The target was a YopX protein domain-containing protein from Bacteroidales, possibly a single domain of it, and the binder was a 120-residue nanobody. The structures and binding effects described here all came from computation, not from measurement.

Target sequence: MRRIAAHYIFWRQLYRMHYVELSDDHRLHGVFPLDGEIAGTEFYDGMLVVVVEGFNETNKLNGLNELNIEGSGVTNDVAIGDVVQLYRVHNGSSHQLF

Starting nanobody: QVQLQESGGGLVQAGGSLRLSCAASGSISDDGDMGWYRQAPGKQRELVAHSVNDRMTFYADSVKGRFTISRDNAKNTVYLQMNSLKPEDTAVYYCNAVYLISLFDLNSYWGQGTQVTVSS

Computed backbone of the complex, before any changes:
């Protein structure tokens, strides 16, 4: 079980100061508010975007700037229990983190 | 661009107080999020306190009731009032400012850090 925090999480909507909880096999358990000291939580400044496994960033300019993630619906089909990838958006660029 | 300068760190006895300041060069709007983070030797950087839109604040459990974040937008400055200090609070404290101009246009800035040392 892994908890990854950031200034923003985007999964279906924008969450401020939350963490993503992933199983060891990278399945989404949920997005939860940072409400205290959480053992084993990693913090990344910027935004983490929750996408389905196999999201193809090859055809996109460093992933997400040229996709309107909100308008693209790319996170809308991501459900609890799905295998996911996390993309970090930071200072004008994006890259797959996990 | 934005540059952040921390000050107010130092050596203090357990039970004492310090006030950290973070002055920003450049224009910081009221809708930017600002916070304080700390890193002790050999540990990962951790959240201390974070202010969202001057209305919502988030505190690590280890500092709740002892630390208070505040902001003076006229001076482009964020503060951390630290009371009832413990040796466990010893760390380098970093100021952070985050601007989300649009969903994909995020800028995050960090200061150089200020050392806080709490002796028993």
């Amino acid at each position: 079980m892994r908890r990854i925090a950031a200034h923003y999480i985007f999964w279906r909507q924008l969450y401020r100061m939350h963490y993503v909880e992933l199983s060891d096999d990278h399945r989404l358990h949920g997005v939860f508010p940072l409400d205290g000291e959480i053992a084993g939580t990693e913090f990344y400044d910027g935004m983490l975007v929750v996408v389905v496994e196999g999201f193809n960033e090859t055809n996109k300019l460093n992933g997400l700037n040229e996709l309107n993630i909100e308008g693209s619906g790319v996170t809308n089909d991501v459900a609890i229990g799905d295998v996911v990838q996390l993309y970090r958006v930071h200072n004008g660029s994006s890259h797959q983190l996990f | 661009q934005v540059q952040l300068q921390e000050s107010g760190g130092g050596l203090v006895q357990a039970g004492g107080s310090l006030r950290l300041s973070c002055a920003a060069s450049g224009s910081i709007s009221d809708d930017g999020d600002m916070g304080w983070y700390r890193q002790a030797p050999g540990k990962q950087r951790e959240l201390v306190a974070h202010s969202v839109n001057d209305r919502m604040t988030f505190y690590a459990d280890s500092v709740k009731g002892r630390f208070t974040i505040s902001r003076d937008n006229a001076k482009n400055t964020v503060y951390l009032q630290m009371n009832s200090l413990k040796p466990e609070d010893t760390a380098v404290y970093y100021c952070n400012a985050v601007y989300l101009i649009s969903l994909f246009d995020l800028n995050s800035y960090w200061g150089q850090g200020t050392q806080v040392t709490v002796s028993s």

Residues are numbered sequentially along each chain, not by an antibody scheme.

The starting design met the target with its CDRs and framework. In CDR1, D33 formed a salt bridge with target R16 and a hydrogen bond with target Y8. CDR2 residues H50, V52 and F58 rested against target R16 and M17, while binder Y37, N96 and V98 gathered around target H7. In CDR3, L100, L103, F104 and L106 covered a largely hydrophobic surface that included target Y8, F10, M47 and L64. Binder L106 also hydrogen-bonded backbone to backbone with target N91, and binder S108 and W110 hydrogen-bonded to target D45.

Each mutant was built on the best design so far, called the parent, and compared with it.

## Mutant 1: D33W

Next to the parent, D33W in CDR1 was predicted to bind worse. The aspartate had paired with target R16 and hydrogen-bonded to target Y8, whereas the mutant could not be placed reliably. A bulky, neutral indole cannot form that salt bridge, which probably contributed. The parent was kept.

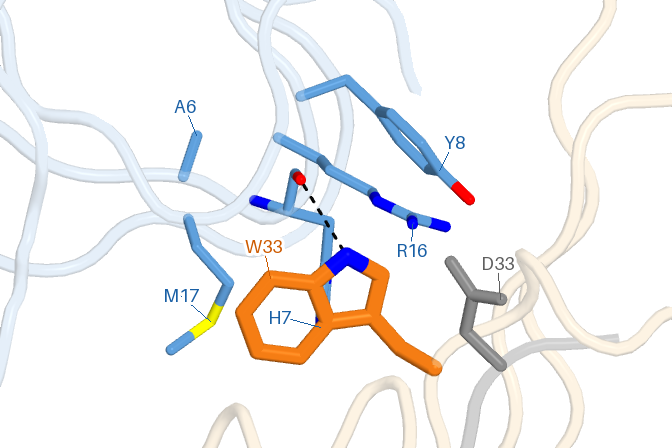
D33W near target H7, Y8, R16 and M17, with the old side chain gray, the new one orange and target residues blue. Here and below, any dashes link polar atoms that lie close in one sampled model; the discussion ignores those that don't recur across predictions.

## Mutant 2: H50L and V98D

Modelling H50L with V98D suggested poorer binding, and neither was retained. H50 in CDR2 had leaned on target M17, and V98 in CDR3 on target H7. The mutant's pose was uncertain. Burying a carboxylate in place of valine could be costly, but the two effects were not separated.

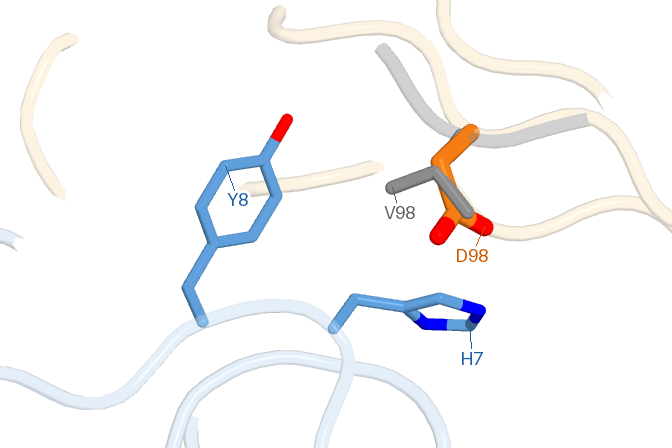
V98D near target H7 and Y8, with the mutant laid onto the parent's pose.

## Mutant 3: V52F

With V52F in CDR2, predicted binding was enhanced, and this became the parent. Valine had reached only target R16, while phenylalanine lay against both R16 and M17. Binder F58 meanwhile moved from target M17 to G36. The broad ring plausibly covered these long, flexible side chains better than valine could.

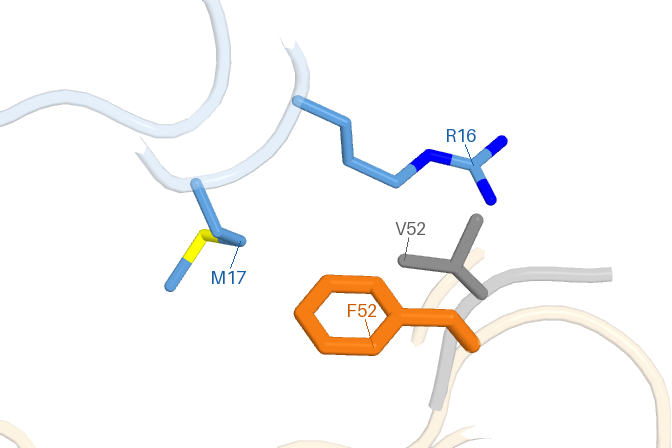
V52F beside target R16 and M17.

## Mutant 4: F58L and L106V

F58L with L106V was predicted to make a better binder, and both were carried forward. In CDR2, F58 had touched target L34, G36 and I38; leucine touched M17, L34 and D35. In CDR3, valine preserved the leucine's packing on target Y8, G46 and M47 and its backbone bond to N91. Smaller hydrophobic side chains evidently sufficed, though neither could be credited alone.

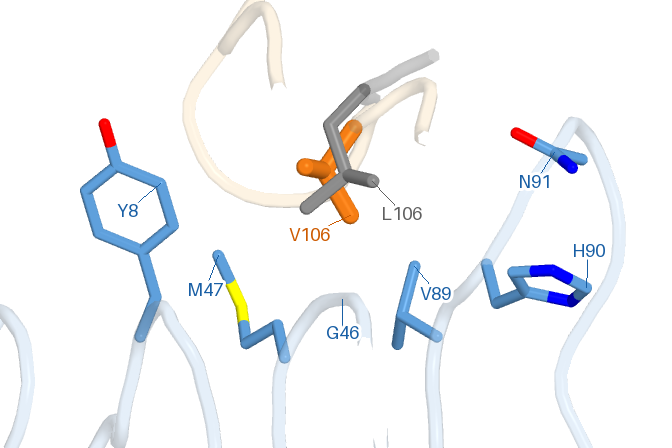
L106V among target Y8, G46, M47, V89, H90 and N91.

## Mutant 5: L100S, L103F and F104I

The computed verdict on L100S, L103F and F104I, all in CDR3, was strongly detrimental, so the parent stood. Serine only grazed target Y8, where leucine had packed, and position 103 lost target F10. F104 had nestled among target F10, M47, V49 and I69, but isoleucine merely brushed N65. Losing this hydrophobic cover was the likely cause.

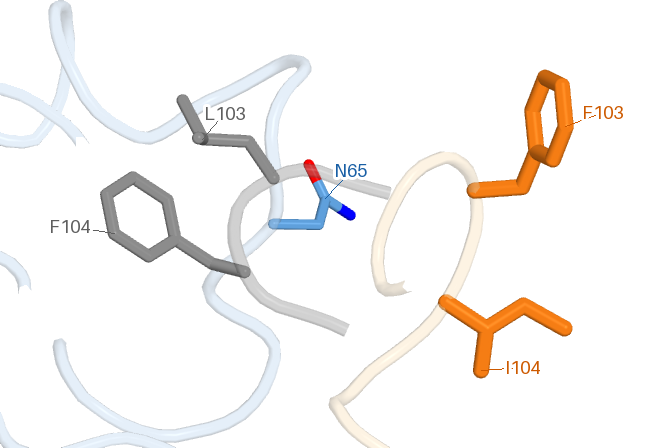
F104I and L103F with target N65, the parent laid onto the new pose.

## Mutant 6: Y59S, V98Y and F104M

Combining Y59S, V98Y and F104M worsened predicted binding sharply, and the set was dropped. Binder Y59 had scarcely reached target G36, while V98 sat against target H7 and F104 filled the hydrophobic patch. No dependable pose emerged. Crowding at 98 or loss of the ring at 104 could have been responsible.

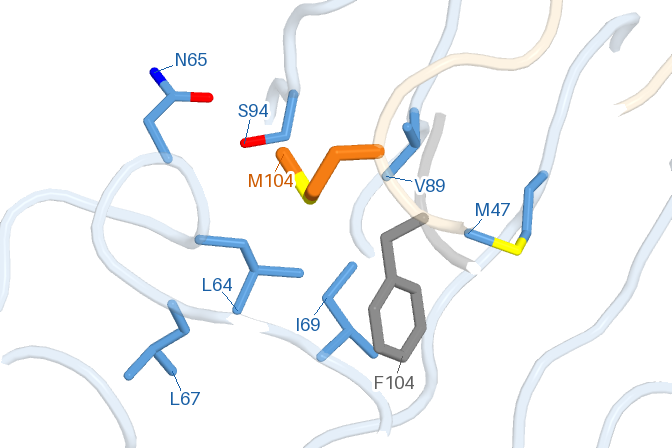
F104M near target M47, L64, I69 and V89.

## Mutant 7: I101L

I101L in CDR3 was predicted to bind about as well as the parent and was not adopted. Neither isomer made a lasting contact with the target, so the swap had little to act on.

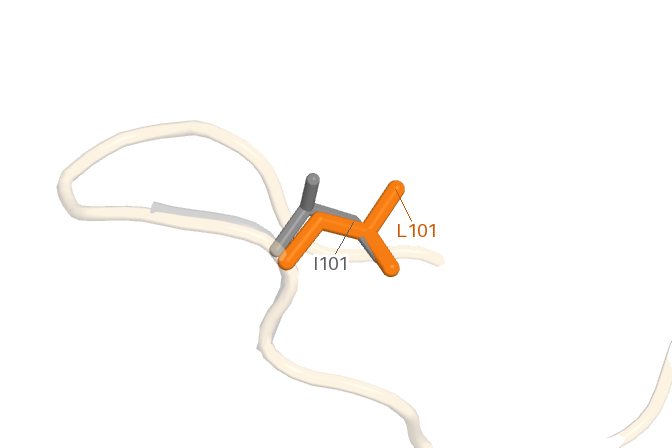
I101L, with no target residue close enough to be drawn.

## Mutant 8: F52H, N96D and F104Q

Modelling F52H, N96D and F104Q suggested much poorer binding, and the parent stayed. F52 had covered target R16 and M17, N96 had hydrogen-bonded to target H7, and F104 had occupied the hydrophobic patch. Two greasy rings became polar and an amide became charged, and the resulting pose was too uncertain to apportion blame.

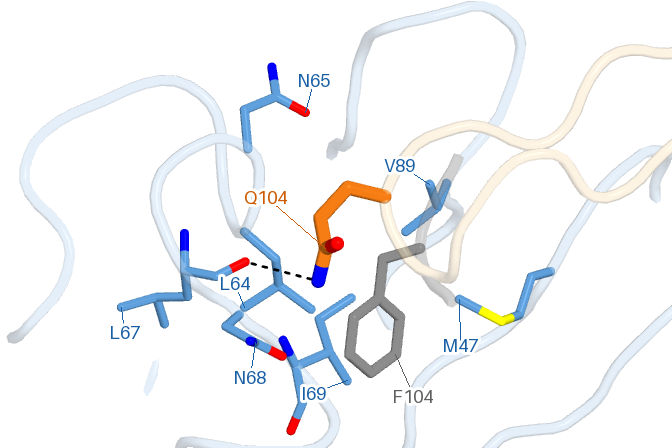
F104Q near target M47, L64, I69 and V89.

## Mutant 9: N96Y and V98I

With N96Y and V98I in CDR3, predicted binding was greatly diminished, and both were discarded. Tyrosine still hydrogen-bonded to target H7 and now packed against it too, while isoleucine kept the valine's contact there. The contacts did not explain the loss, although two larger side chains may have strained the fit.

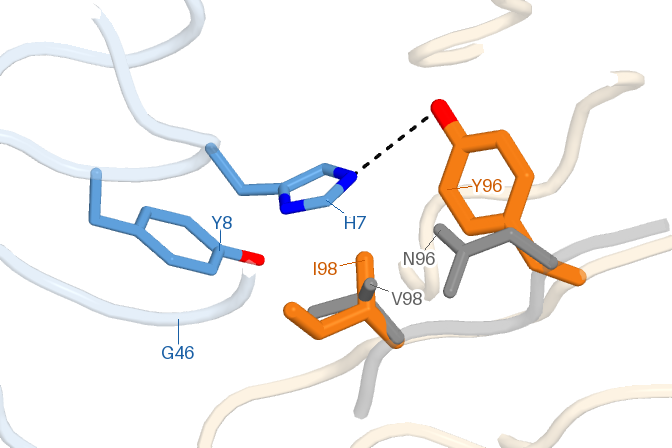
V98I and N96Y near target H7, Y8 and G46.

## Mutant 10: F52T and L58Y

F52T with L58Y was predicted to leave the binder essentially unchanged, so the parent was retained. Threonine kept target R16 but lost M17; tyrosine kept M17 but lost L34 and D35. Binder N53 gained a hydrogen bond to target R16, which may have offset the reduced packing.

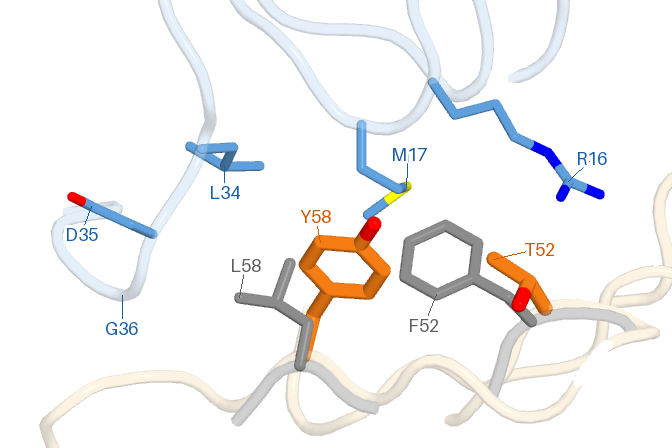
L58Y and F52T near target R16, M17, L34, D35 and G36.

## Mutant 11: N96D

N96D alone was computed to be highly detrimental and was rejected. The asparagine's hydrogen bond to target H7 disappeared, and the new carboxylate lay close to target D45. Binder W110 also lost its hydrogen bond to D45. Since the size barely changed, charge repulsion was a likely cause, and this substitution could by itself have accounted for mutant 8.

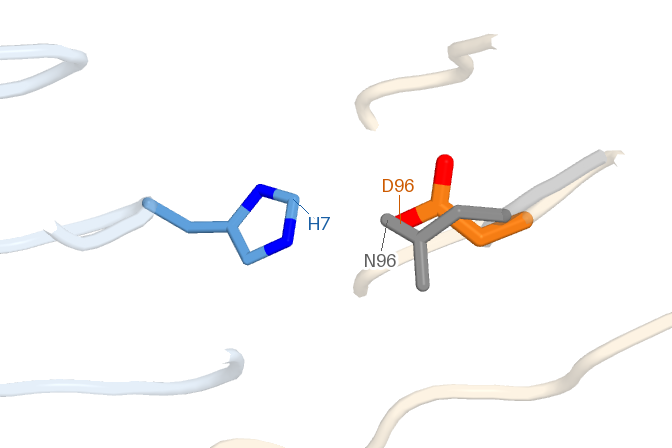
N96D beside target H7.

## Mutant 12: D33F and L100Y

D33F with L100Y made predicted binding much worse, and neither was kept. Phenylalanine traded the salt bridge with target R16 for packing on H7, Y8, R16 and M17. Tyrosine extended the leucine's reach from target Y8 to L14 and M47, while binder N96 lost its bond to H7. Taken with D33W, this suggested that aromatic bulk was a poor replacement for the charge at 33.

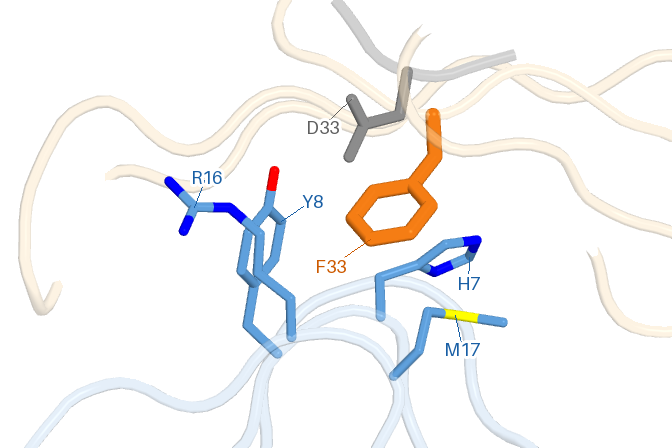
D33F among target H7, Y8, R16 and M17.

## Mutant 13: S102A and S108R

The CDR3 mutant carrying S102A and S108R was predicted to bind far worse than the parent, which remained. Position 102 stayed clear of the target. At 108, arginine replaced serine's hydrogen bond to target D45 with a salt bridge and bonded to H90, but it also approached the positive R88. Binder H50 and L58 lost target M17, and F52 lost R16. Repulsion and disturbed packing may have outweighed the new bonds.

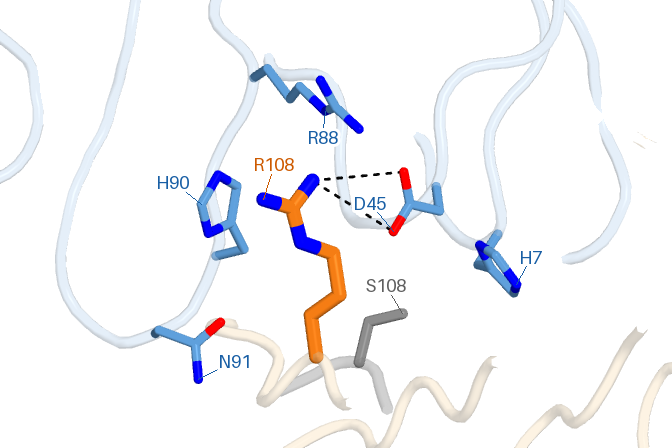
S108R near target H7, D45, R88, H90 and N91.

## Mutant 14: G32N, H50N and S102R

Modelling G32N, H50N and S102R suggested better binding, and this became the parent. Positions 32 and 102 had no steady hold on the target before or after. H50 had packed on target M17, whereas asparagine hydrogen-bonded to H7. Binder D31 gained a salt bridge with target R16, and binder F52 shifted from R16 toward L34. This rearrangement may have supplied the gain, but no substitution was tested alone.

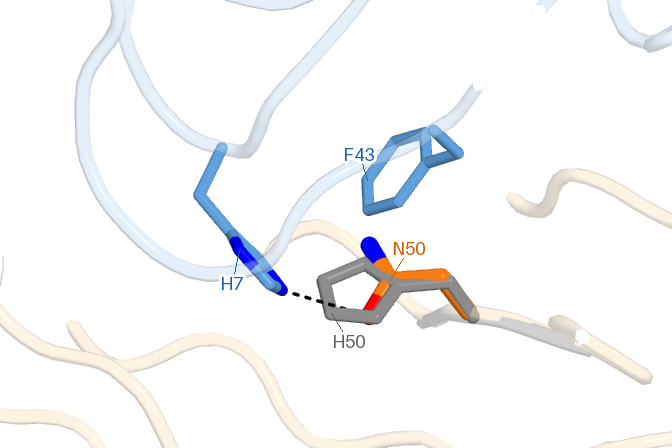
H50N near target H7 and F43, with the previous parent laid onto the new pose.

## Mutant 15: D31I and Y99L

With D31I in CDR1 and Y99L in CDR3, predicted binding was diminished, so the parent stood. D31 had paired with target R16 and Y99 had skimmed target Y8, but neither replacement held a contact. Binder N50 also lost its bond to target H7. The missing salt bridge was a plausible contributor.

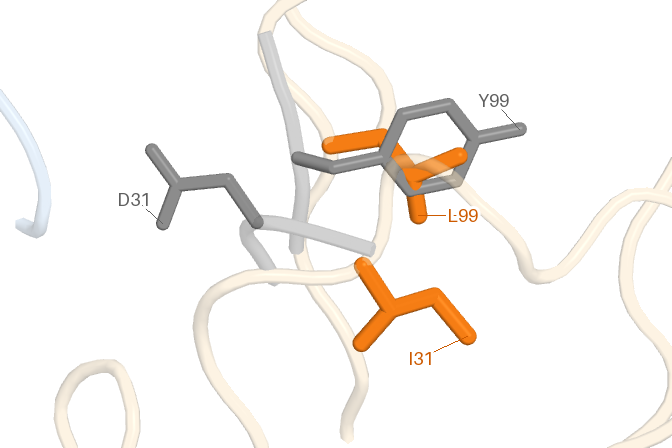
D31I and Y99L, with the parent laid onto the new pose and no target residue close enough to be drawn.

## Mutant 16: N50H and N53D

N50H with N53D in CDR2 was predicted to give a poorer binder and was not kept. Histidine returned to target M17, giving up the hydrogen bond to H7. N53 had made no steady contact, and aspartate only just reached target R16, while binder D31 lost its salt bridge there. The added acid apparently did not compensate.

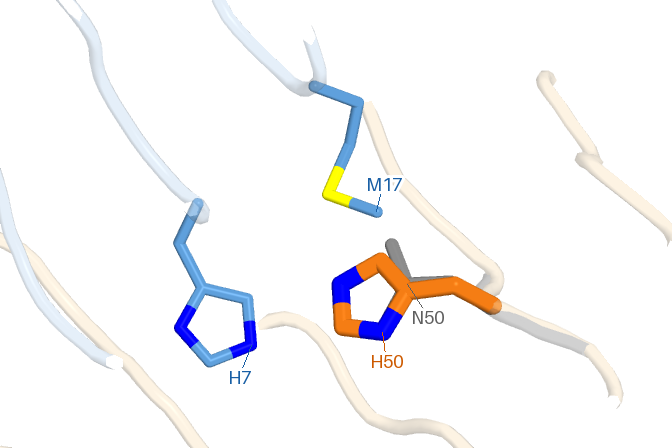
N50H near target H7 and M17, with the parent laid onto the new pose.

## Mutant 17: M56N

The computed effect of M56N in CDR2 was detrimental, and methionine stayed. It had spanned target M17 and L34, while the shorter, polar asparagine reached only M17. Binder F52 lost target L34 and F43, and binder D31 lost R16. Methionine therefore seemed to support the packing around it.

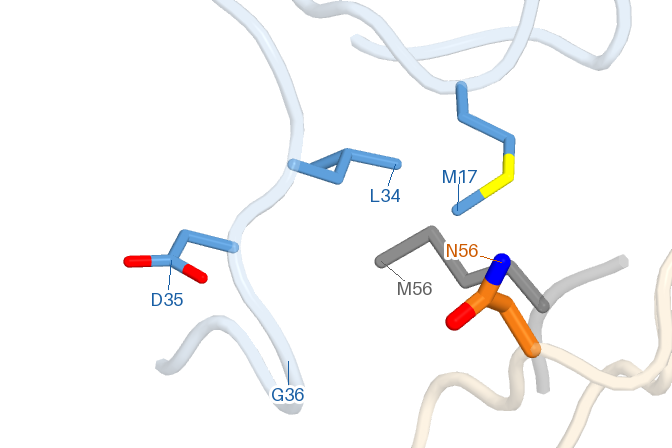
M56N near target M17, L34, D35 and G36.

## Mutant 18: D31I, N50H and Y99L

Together, D31I, N50H and Y99L worsened predicted binding, and the parent was kept. As in mutant 15, position 31 lost its salt bridge with target R16 and position 99 its slight touch on Y8. Position 50 exchanged its bond to target H7 for packing on M17. Binder Y37 picked up H7 and F43, without rescuing the design.

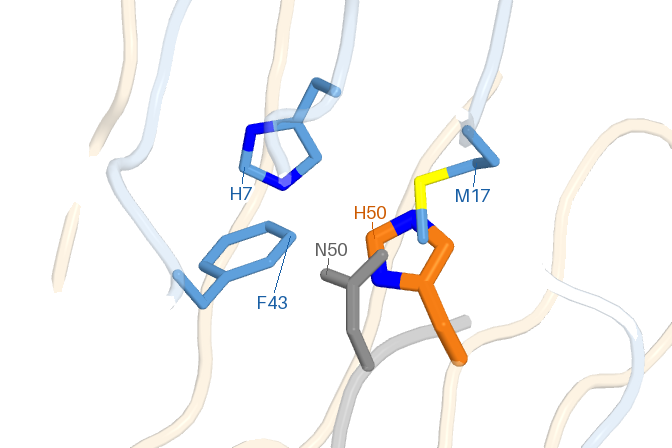
N50H near target H7, M17 and F43.

## Mutant 19: N50H, M56R and N107W

The mutant with N50H, M56R and N107W was predicted to bind about as well as the parent and did not replace it. The pose shifted, and position 50 again moved from target H7 to M17. Arginine lost the methionine's packing on target M17 and L34 and sat near the like-charged R16. In CDR3, tryptophan lay against target N91 and G92, where asparagine had only grazed N91. Gains and losses may have cancelled.

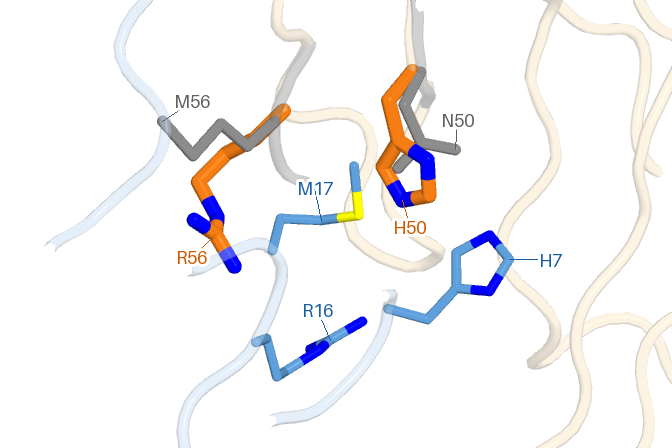
M56R and N50H near target H7, R16 and M17, with the parent laid onto the new pose.

## The best design and what the target favored

The best design was mutant 14, carrying G32N, H50N, V52F, F58L, S102R and L106V. It was predicted to bind far better than the start, with a confidently modelled interface.

Final sequence: QVQLQESGGGLVQAGGSLRLSCAASGSISDDNDMGWYRQAPGKQRELVANSFNDRMTLYADSVKGRFTISRDNAKNTVYLQMNSLKPEDTAVYYCNAVYLIRLFDVNSYWGQGTQVTVSS

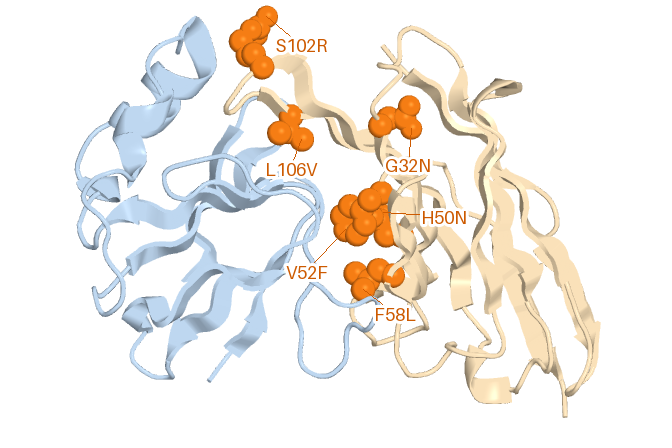
The whole final complex, with the target pale blue, the binder pale orange and side chains that differ from the start as orange spheres.

The predictions favored acidic side chains at binder 31 and 33, facing target R16, with the firmer evidence at 33. They favored hydrophobic CDR2 residues over target M17, L34 and F43, supplied by F52, M56 and L58, although other combinations matched their parents. In CDR3, binder L100 covered target Y8, L103 covered F10, and F104 lay among F10, M47, V49 and L64. The case for those side chains rested on combined substitutions. Binder V106 and S108 held target N91 through backbone bonds, and the small serine also bonded to target D45.

Around target H7, the predictions favored the compact, neutral set of binder N50, N96 and V98. Every mutant altering 96 or 98 fared worse, even though N96 made no steady contact in the final model. The changes to avoid were an acid at 96 near target D45, aromatic bulk at 33, a short polar residue at 56 and, less certainly, arginine at 108 or loss of the ring at 104. Extra contacts alone did not reliably improve predicted binding.